# Designing against a greasy patch beside an arginine: a DUF2141 minibinder, substitution by substitution

The target here is a DUF2141 domain-containing protein from Hoylesella marshii, and the site is chemically mixed. Leu37, Leu38, Met55, Val81 and Phe82 offer a greasy surface, Tyr89 and Tyr103 add aromatic rings, and Arg105 and Lys52 bring positive charge close by. A binder has to bury oily side chains without leaving the charged groups unanswered.

Target sequence: MKKLILMLAMAAIGSTMAAQNAHITVKGVKNSQGKVLLMVDCKAPQNGEPAKPVMAMADAKVGDVTFDMEIPMAESWTVSVFHDENGDYKMDMDAEGRPAEGYVRKAFQPEKDGTSMVLKLYYPVF

The starting binder is a 63-residue helical minibinder. Its first helix supplied most of the contacts, with Phe22 in the greasy patch, and the loop after that helix faced Tyr103 and Arg105.

Starting binder sequence: SEEEAEERARRLRIIMKILRGFYEMYKYLIRSGESEDDITEEELDRMYEEIMREVEEALEAAA

Folding the sequences together gives this model.
Amino acid sequence: MKKLILMLAMAAIGSTMAAQNAHITVKGVKNSQGKVLLMVDCKAPQNGEPAKPVMAMADAKVGDVTFDMEIPMAESWTVSVFHDENGDYKMDMDAEGRPAEGYVRKAFQPEKDGTSMVLKLYYPVF
Amino acid sequence: SEEEAEERARRLRIIMKILRGFYEMYKYLIRSGESEDDITEEELDRMYEEIMREVEEALEAAA
């Protein structure tokens, strides 16, 4: 998370590296309300500066939501996702202060010929 | 052009909203012990403030 936030600001200033196509599948979306928000944190390669963070959003739909995007090459990609059901860009919390919406965070290794990544949303049950 | 500057400003405002959302998610992960990073809430807050300041400066420059 912290590296992604910082790299986003640097990417807005225009630092880039080689990028590759990625196909991201977010599985287990519970309902069609709101949006699925996604951010990729690119861990700096040993020989270069941090790549810009990549963000995306899509309308939610039950089941799978997919993203096809170019992501800067990095030593690893950490993908964070949450299902923003009311569209306010905030993770809703229940009365106990715990997440009431689906989320997931997972690390991946980029591949030369393109990378397919699968994440399954976890909706907390309390 | 003016249209390009307006589109850039629109994108920057969306970026700020998404950044804020993930900042809140990451704070939860830290508080719940689900974060694998060693970052503290204070470090996250500092990084978030720095990023948002940079985005705000870029937004002002686009206006």

No binding was measured for anything below: the structures and the outcomes are all computed, and whether any of these designs really binds is unknown. Each variant is compared with the template, meaning the best design up to that point.

## Ile14 to Asp, Glu34 to Ala, Asp37 to Gln

The Ile14 to Asp, Glu34 to Ala, Asp37 to Gln variant of the binder was predicted to lose affinity. In the template, Ile14 on helix 1 lightly touched target Met57, while in the loop Glu34 hydrogen-bonded to Tyr103 and Asp37 formed a salt bridge with Arg105. None of the three new side chains could be placed reliably. One plausible factor is that Gln has no charge to pair with Arg105, but the substitutions came together and the blame can't be divided. The template stayed as it was.

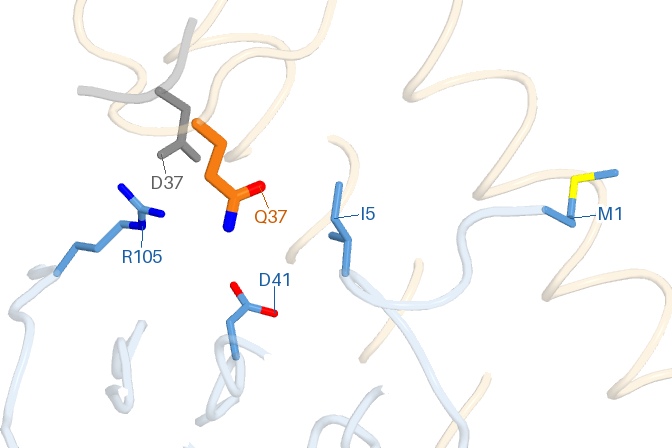
Close-up of the binder's Asp37 to Gln substitution near target residues Asp41 and Arg105, with the old side chain gray, the new one orange and the target's residues blue. Dashes in these pictures mark polar contacts in a single prediction; some don't hold up in repeat predictions, and the text doesn't count them.

## Phe22 to Tyr, Ile39 to Gln

The Phe22 to Tyr, Ile39 to Gln form of the binder was predicted to grip the target far less tightly. Phe22, in the middle of helix 1, had been buried against target Leu37, Leu38, Met39, Ser80, Val81 and Phe82. Ile39, in the loop, had no lasting contact to lose. Neither replacement had a dependable modelled position. The added hydroxyl of Tyr probably suits such an oily pocket poorly, though the pair was not separated. The template was kept.

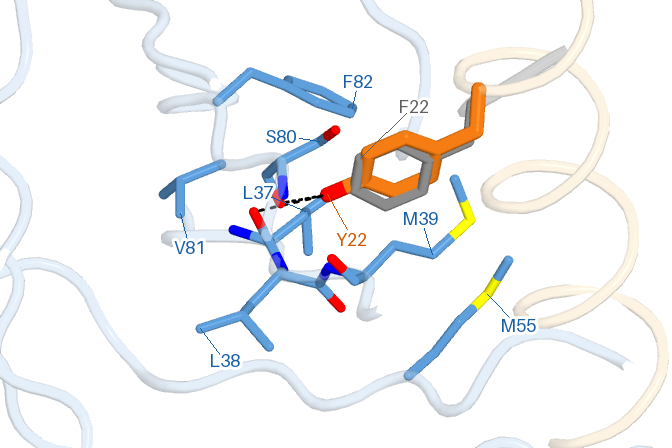
Close-up of the binder's Phe22 to Tyr substitution among target residues Leu37, Leu38, Met39, Val81 and Phe82.

## Ile18 to Met

In silico, the Ile18 to Met variant's affinity improved over the template. Ile18 sat on helix 1 against target Met55 and Tyr89. Met18 kept both and added Leu37, and neighboring Ile14 now rested more firmly on Met57. A likely reason is that Met is longer and more flexible than Ile, so it can cover more of a greasy surface. As a single substitution, it earns the credit itself. Met18 was carried into the new template.

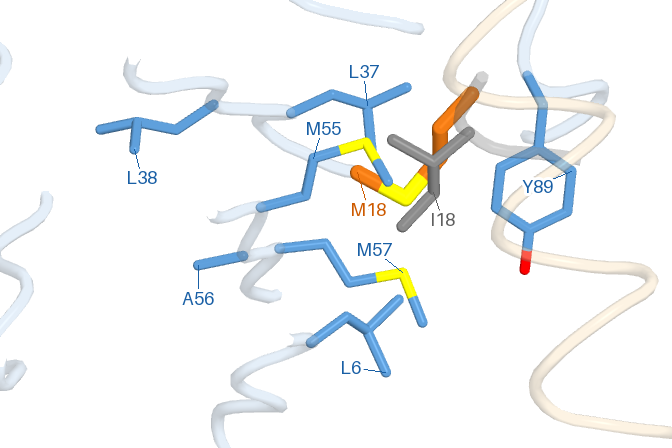
Close-up of the binder's Ile18 to Met substitution near target residues Leu37, Met55, Met57 and Tyr89.

## Glu36 to Pro, Ile51 to Asn

In the Glu36 to Pro, Ile51 to Asn variant, the binder's predicted hold on the target was stronger. Loop residue Glu36 had made only slight contact with target Arg105 and Ala107; Pro36 lay against Arg105. On helix 2, Ile51 had grazed Leu8 and Pro53, whereas Asn51 contacted Leu8 and hydrogen-bonded to Lys52. Polar Asn probably suits the lysine better than Ile did. Binder Tyr26 also gained hydrogen bonds to Asp41 and Ser80. Which substitution mattered more is unknown, and both joined the template.

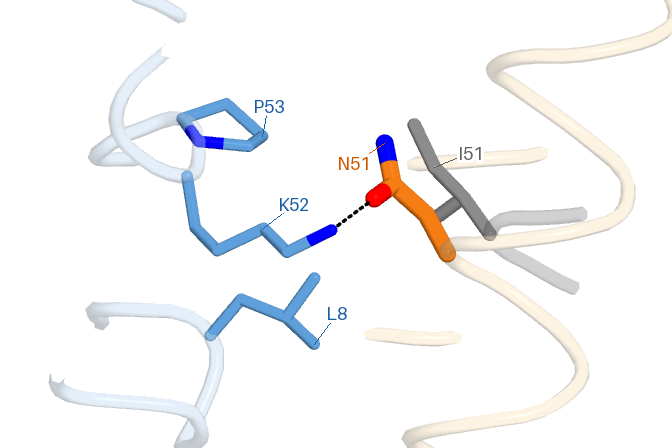
Close-up of the binder's Ile51 to Asn substitution near target residues Leu8, Lys52 and Pro53.

## Gly21 to His, Met25 to Phe

With Gly21 to His and Met25 to Phe in place, predicted binding to the target was far weaker than for the template. Both sit on helix 1. Gly21 had barely met target Phe82 and Tyr89; His21 leaned on Tyr89 and Lys90. Met25 had touched Ser80, Phe82, Met91, Tyr103 and Val104, but Phe25 kept only Met91 and Tyr103. Met18 lost Leu37 and Tyr89 as well. Perhaps the two bulkier rings disturbed the helix's fit, but the variant can't say which did the harm. The template did not change.

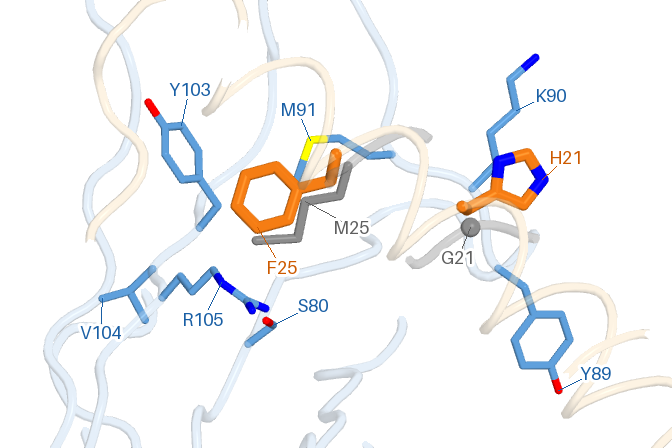
Close-up of the binder's Met25 to Phe and Gly21 to His substitutions near target residues Tyr89, Lys90, Met91 and Tyr103.

## Arg11 to Asp, Lys17 to Glu, Glu34 to Pro

The predicted effect of Arg11 to Asp, Lys17 to Glu and Glu34 to Pro on binding, judged against the template, was a reduction. On helix 1, Asp11 still touched target Leu6 and Glu17 still touched Tyr89, as their predecessors had. In the loop, Pro34 lost Glu34's hydrogen bond to Tyr103, which its side chain has no polar group to replace. That may have contributed, but contacts elsewhere also slipped, including Ile15 with Met55. The three effects remain tangled, and the template stood.

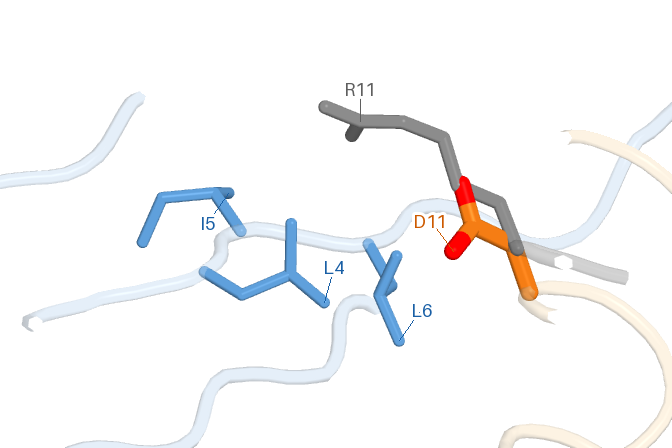
Close-up of the binder's Arg11 to Asp substitution near target residues Leu4, Ile5 and Leu6.

## Tyr26 to Ser, Glu54 to Leu

The Tyr26 to Ser, Glu54 to Leu variant of the binder was predicted to keep roughly the same affinity. Tyr26 on helix 1 had contacted target Met39, Asp41, Ser80 and Arg105, with hydrogen bonds to the last three; Ser26 kept only the one to Arg105. On helix 2, Leu54 gave up Glu54's salt bridge with Lys52 but still lay against that lysine. So many lost contacts with so little predicted cost suggest Tyr26 was contributing less than it appeared to, unless Leu54 compensated. The template was retained.

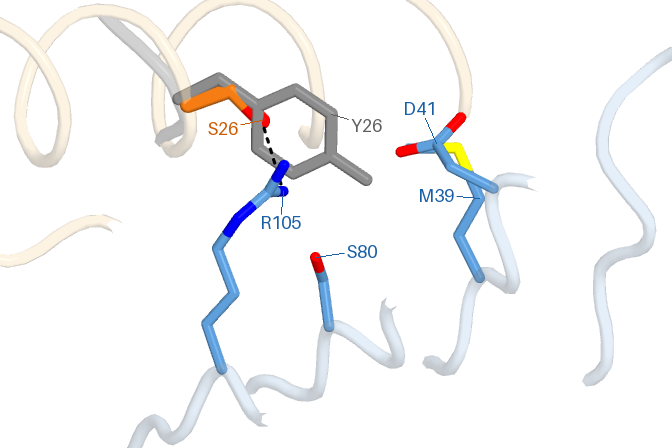
Close-up of the binder's Tyr26 to Ser substitution near target residues Met39, Asp41, Ser80 and Arg105.

## Arg11 to Lys, Ile15 to Leu, Asp37 to Asn

The Arg11 to Lys, Ile15 to Leu, Asp37 to Asn form of the binder was predicted to grip the target less tightly. On helix 1, Lys11 kept target Leu6 and added Leu8, while Leu15 swapped Leu6 for Leu8 and Met10 and held Met55. The clear loss was in the loop, where Asn37 had no steady contact in place of Asp37's salt bridge with Arg105. Loss of that charge pairing is a reasonable suspect, though not an isolated one. The template carried on.

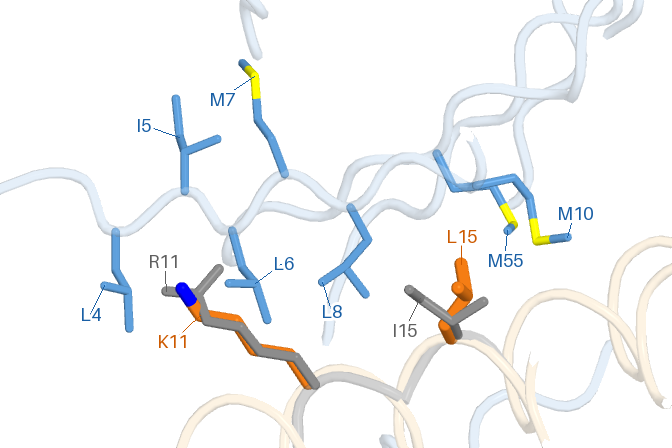
Close-up of the binder's Ile15 to Leu and Arg11 to Lys substitutions near target residues Leu6, Leu8, Met10 and Met55.

## Arg11 to Met, Ile14 to Lys

In silico, the Arg11 to Met, Ile14 to Lys variant's affinity declined relative to the template. Met11 touched target Leu6 just as Arg11 had. Ile14 had rested on Leu6, Met57 and Tyr89, and Lys14 kept the last two. Placing a charge against this oily surface probably cost something. Asn51's hydrogen bond to Lys52 also disappeared, and the two substitutions were not tested apart. The template was unchanged.

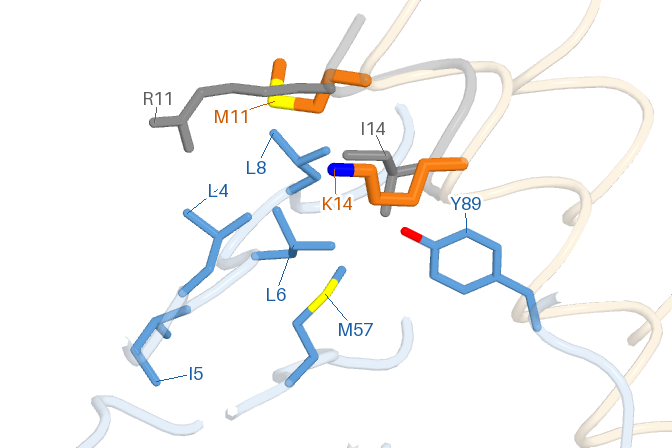
Close-up of the binder's Ile14 to Lys and Arg11 to Met substitutions near target residues Leu6, Met57 and Tyr89.

## Leu29 to Ala

In the Leu29 to Ala variant, the binder's predicted hold on the target was weaker. Leu29, near the end of helix 1, had covered target Tyr103 and Arg105; Ala29 only brushed Arg105. The simplest inference is that Ala is too short to fill the space. Tyr26 also lost its contacts with Asp41 and Ser80, while Tyr28 gained Arg98. This was a single substitution, so the drop belongs to it. Leu29 remained in the template.

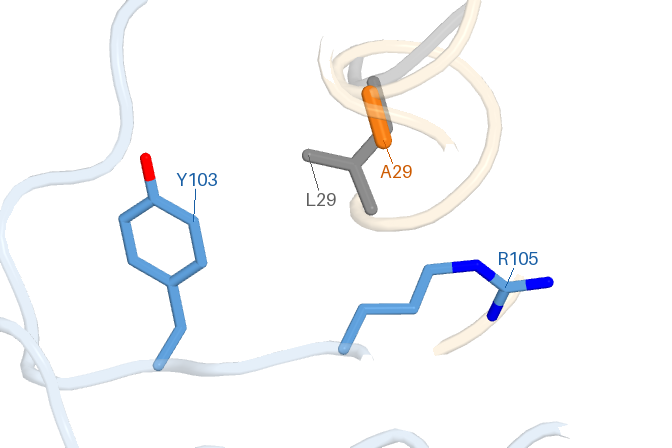
Close-up of the binder's Leu29 to Ala substitution near target residues Tyr103 and Arg105.

## Leu29 to Ala, Glu50 to Lys

With Leu29 to Ala and Glu50 to Lys in place, predicted binding to the target was weaker than for the template. Ala29 again left Tyr103 uncovered. On helix 2, Glu50 had a salt bridge with target Lys52; Lys50 paired with target Glu49 instead, but sat near Lys52 with the same charge. That repulsion may offset the new pairing. Since Leu29 to Ala was predicted to weaken binding alone, the share due to Lys50 is unclear. The template held.

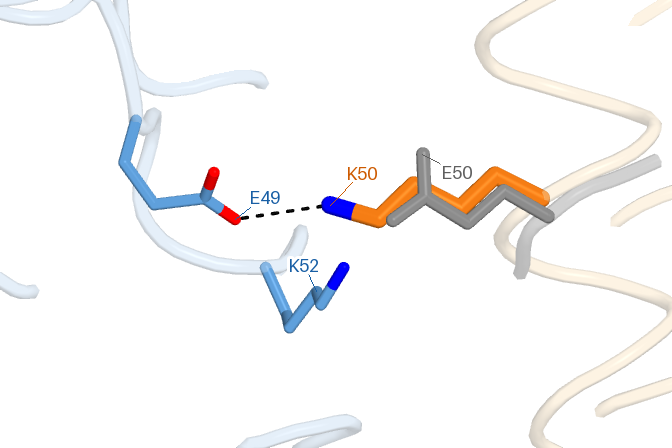
Close-up of the binder's Glu50 to Lys substitution near target residues Glu49 and Lys52.

## Ile14 to Leu, Leu19 to Pro, Glu34 to Trp

The predicted effect of Ile14 to Leu, Leu19 to Pro and Glu34 to Trp on binding, judged against the template, was a large reduction. Ile14 had touched target Leu6, Met57 and Tyr89, Leu19 had touched Met55, and Glu34 had hydrogen-bonded to Tyr103. No replacement had a trustworthy position. Proline commonly disrupts helices, and position 19 lies inside helix 1, so it is a strong suspect, though not a proven one. The template was left alone.

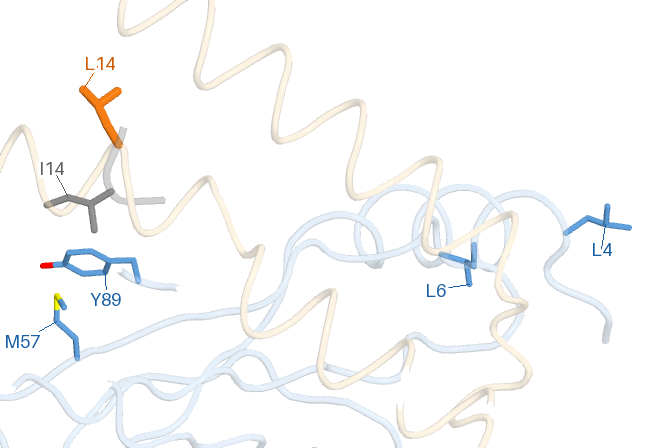
Close-up of the binder's Ile14 to Leu substitution near target residues Leu4, Leu6, Met57 and Tyr89.

## Ile15 to Leu, Phe22 to Tyr

The Ile15 to Leu, Phe22 to Tyr variant of the binder was predicted to lose a great deal of affinity. Leu15 kept target Leu6 and Met55 and added Leu8. Tyr22 kept Met39 and Ser80 and hydrogen-bonded to Asp41 and Arg105, but lost Leu37, Leu38, Val81 and Phe82. The new polar contacts apparently did not repay the lost greasy ones. Tyr26 lost contacts too, and Leu15's share is not isolated. Phe22 and Ile15 stayed in the template.

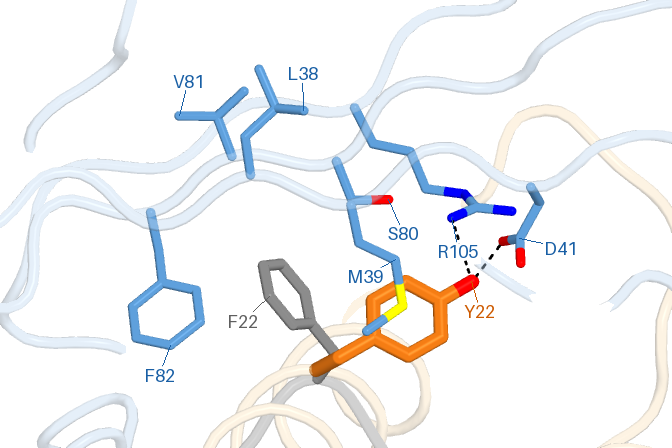
Close-up of the binder's Phe22 to Tyr substitution near target residues Leu38, Met39, Asp41, Val81, Phe82 and Arg105.

## Tyr26 to Ala, Pro36 to Glu

The Tyr26 to Ala, Pro36 to Glu form of the binder was predicted to grip the target about as tightly. Ala26 kept contact only with target Arg105, giving up all of Tyr26's hydrogen bonds. Glu36 met Arg105 and Lys106 only lightly. The contacts alone would suggest a loss, so they don't explain this result; perhaps Tyr26's polar contacts were worth little overall. The template was not replaced.

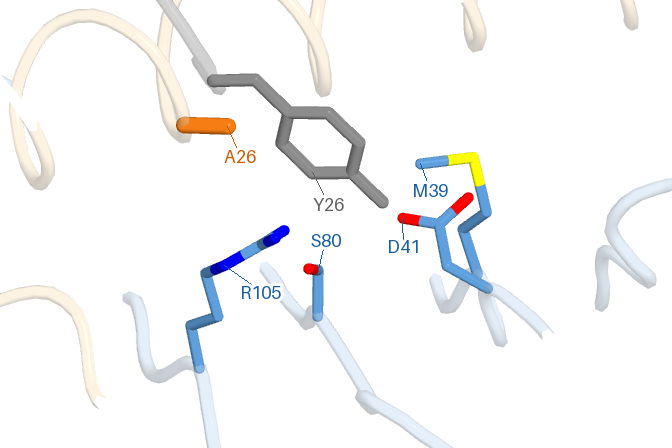
Close-up of the binder's Tyr26 to Ala substitution near target residues Met39, Asp41, Ser80 and Arg105.

## Ile14 to Asp

In silico, the Ile14 to Asp variant's affinity declined relative to the template. Asp14 still touched target Met57 and gained a hydrogen bond to Tyr89, but lost Leu6 and Ile14's greasy contact with Tyr89. A charged side chain probably pays too much to sit against this oily surface. Here the substitution stood alone, so the predicted loss is its own. Ile14 was kept.

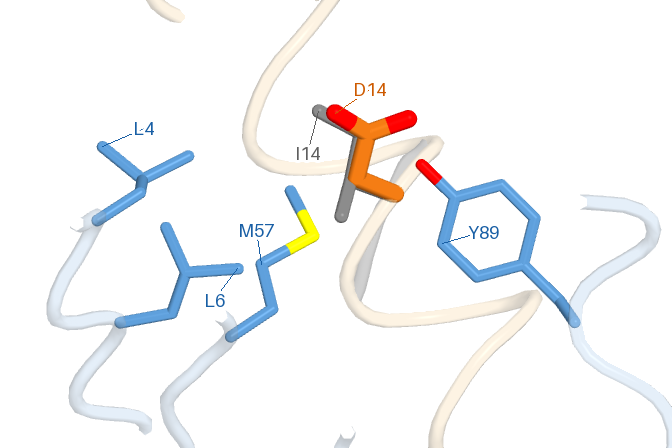
Close-up of the binder's Ile14 to Asp substitution near target residues Leu6, Met57 and Tyr89.

## Met25 to Leu, Tyr26 to Ala, Leu29 to Glu

In the Met25 to Leu, Tyr26 to Ala, Leu29 to Glu variant, the binder's predicted hold on the target was much stronger. Leu25 touched target Met91, Tyr103 and Arg105, dropping Ser80, Phe82 and Val104. Ala26 barely reached Arg105. Glu29 gave up Tyr103 but formed a salt bridge with Arg105, a natural match of opposite charges and a likely part of the gain. Ser35 also hydrogen-bonded to Arg105. The three were not separated, and all entered the template.

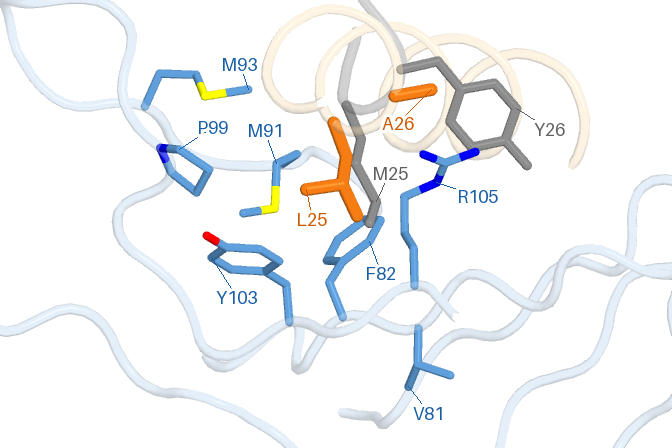
Close-up of the binder's Met25 to Leu and Tyr26 to Ala substitutions near target residues Met91, Tyr103 and Arg105.

## The best design

That last variant was the best overall, with a predicted affinity far above the starting binder's. It combines Met18, Leu25, Ala26, Glu29, Pro36 and Asn51.

Final binder sequence: SEEEAEERARRLRIIMKMLRGFYELAKYEIRSGESPDDITEEELDRMYEENMREVEEALEAAA

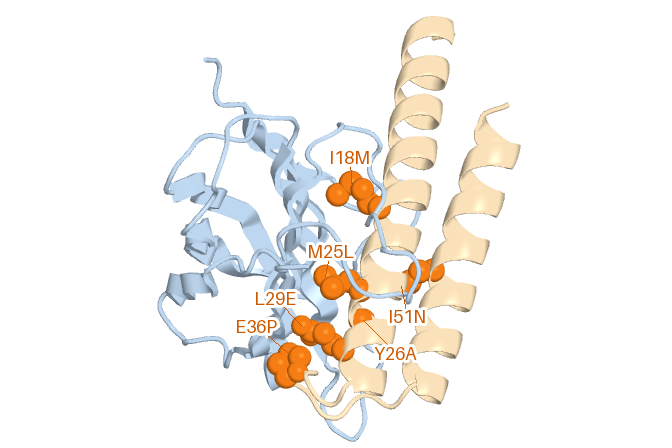
The whole final complex, with the target pale blue, the binder pale orange and the side chains that differ from the start shown as orange spheres.

## What this target wants from a binder

The predictions favor a greasy face on helix 1. Phe22 is its center, against Leu37, Leu38, Val81 and Phe82; Tyr there went with large losses twice, though always with a partner substitution. Position 18 favors Met over Ile, and position 14 favors Ile over Asp, both from single substitutions. Ile15 and Leu19 are best left alone, with less certainty.

Around target Arg105, the predictions favor acidic side chains. Asp37 pairs with it, and both uncharged replacements appeared in weaker variants. At position 29, Ala was too small, while Glu featured in the strongest design. Leu25 was in that design too, whereas Phe25 accompanied a large loss. Tyr26 looks dispensable: Ser and Ala were each tolerated in combination.

On helix 2, Asn51 and acidic Glu54 suit the area around Lys52, but the evidence is thin, since Leu54 was tolerated alongside Ser26. Above all, avoid charge against the oily patch, polar groups in the Phe22 pocket and proline within helix 1. Contact counting alone is a poor guide: the best design made fewer contacts at positions 25 and 26 than the template it replaced.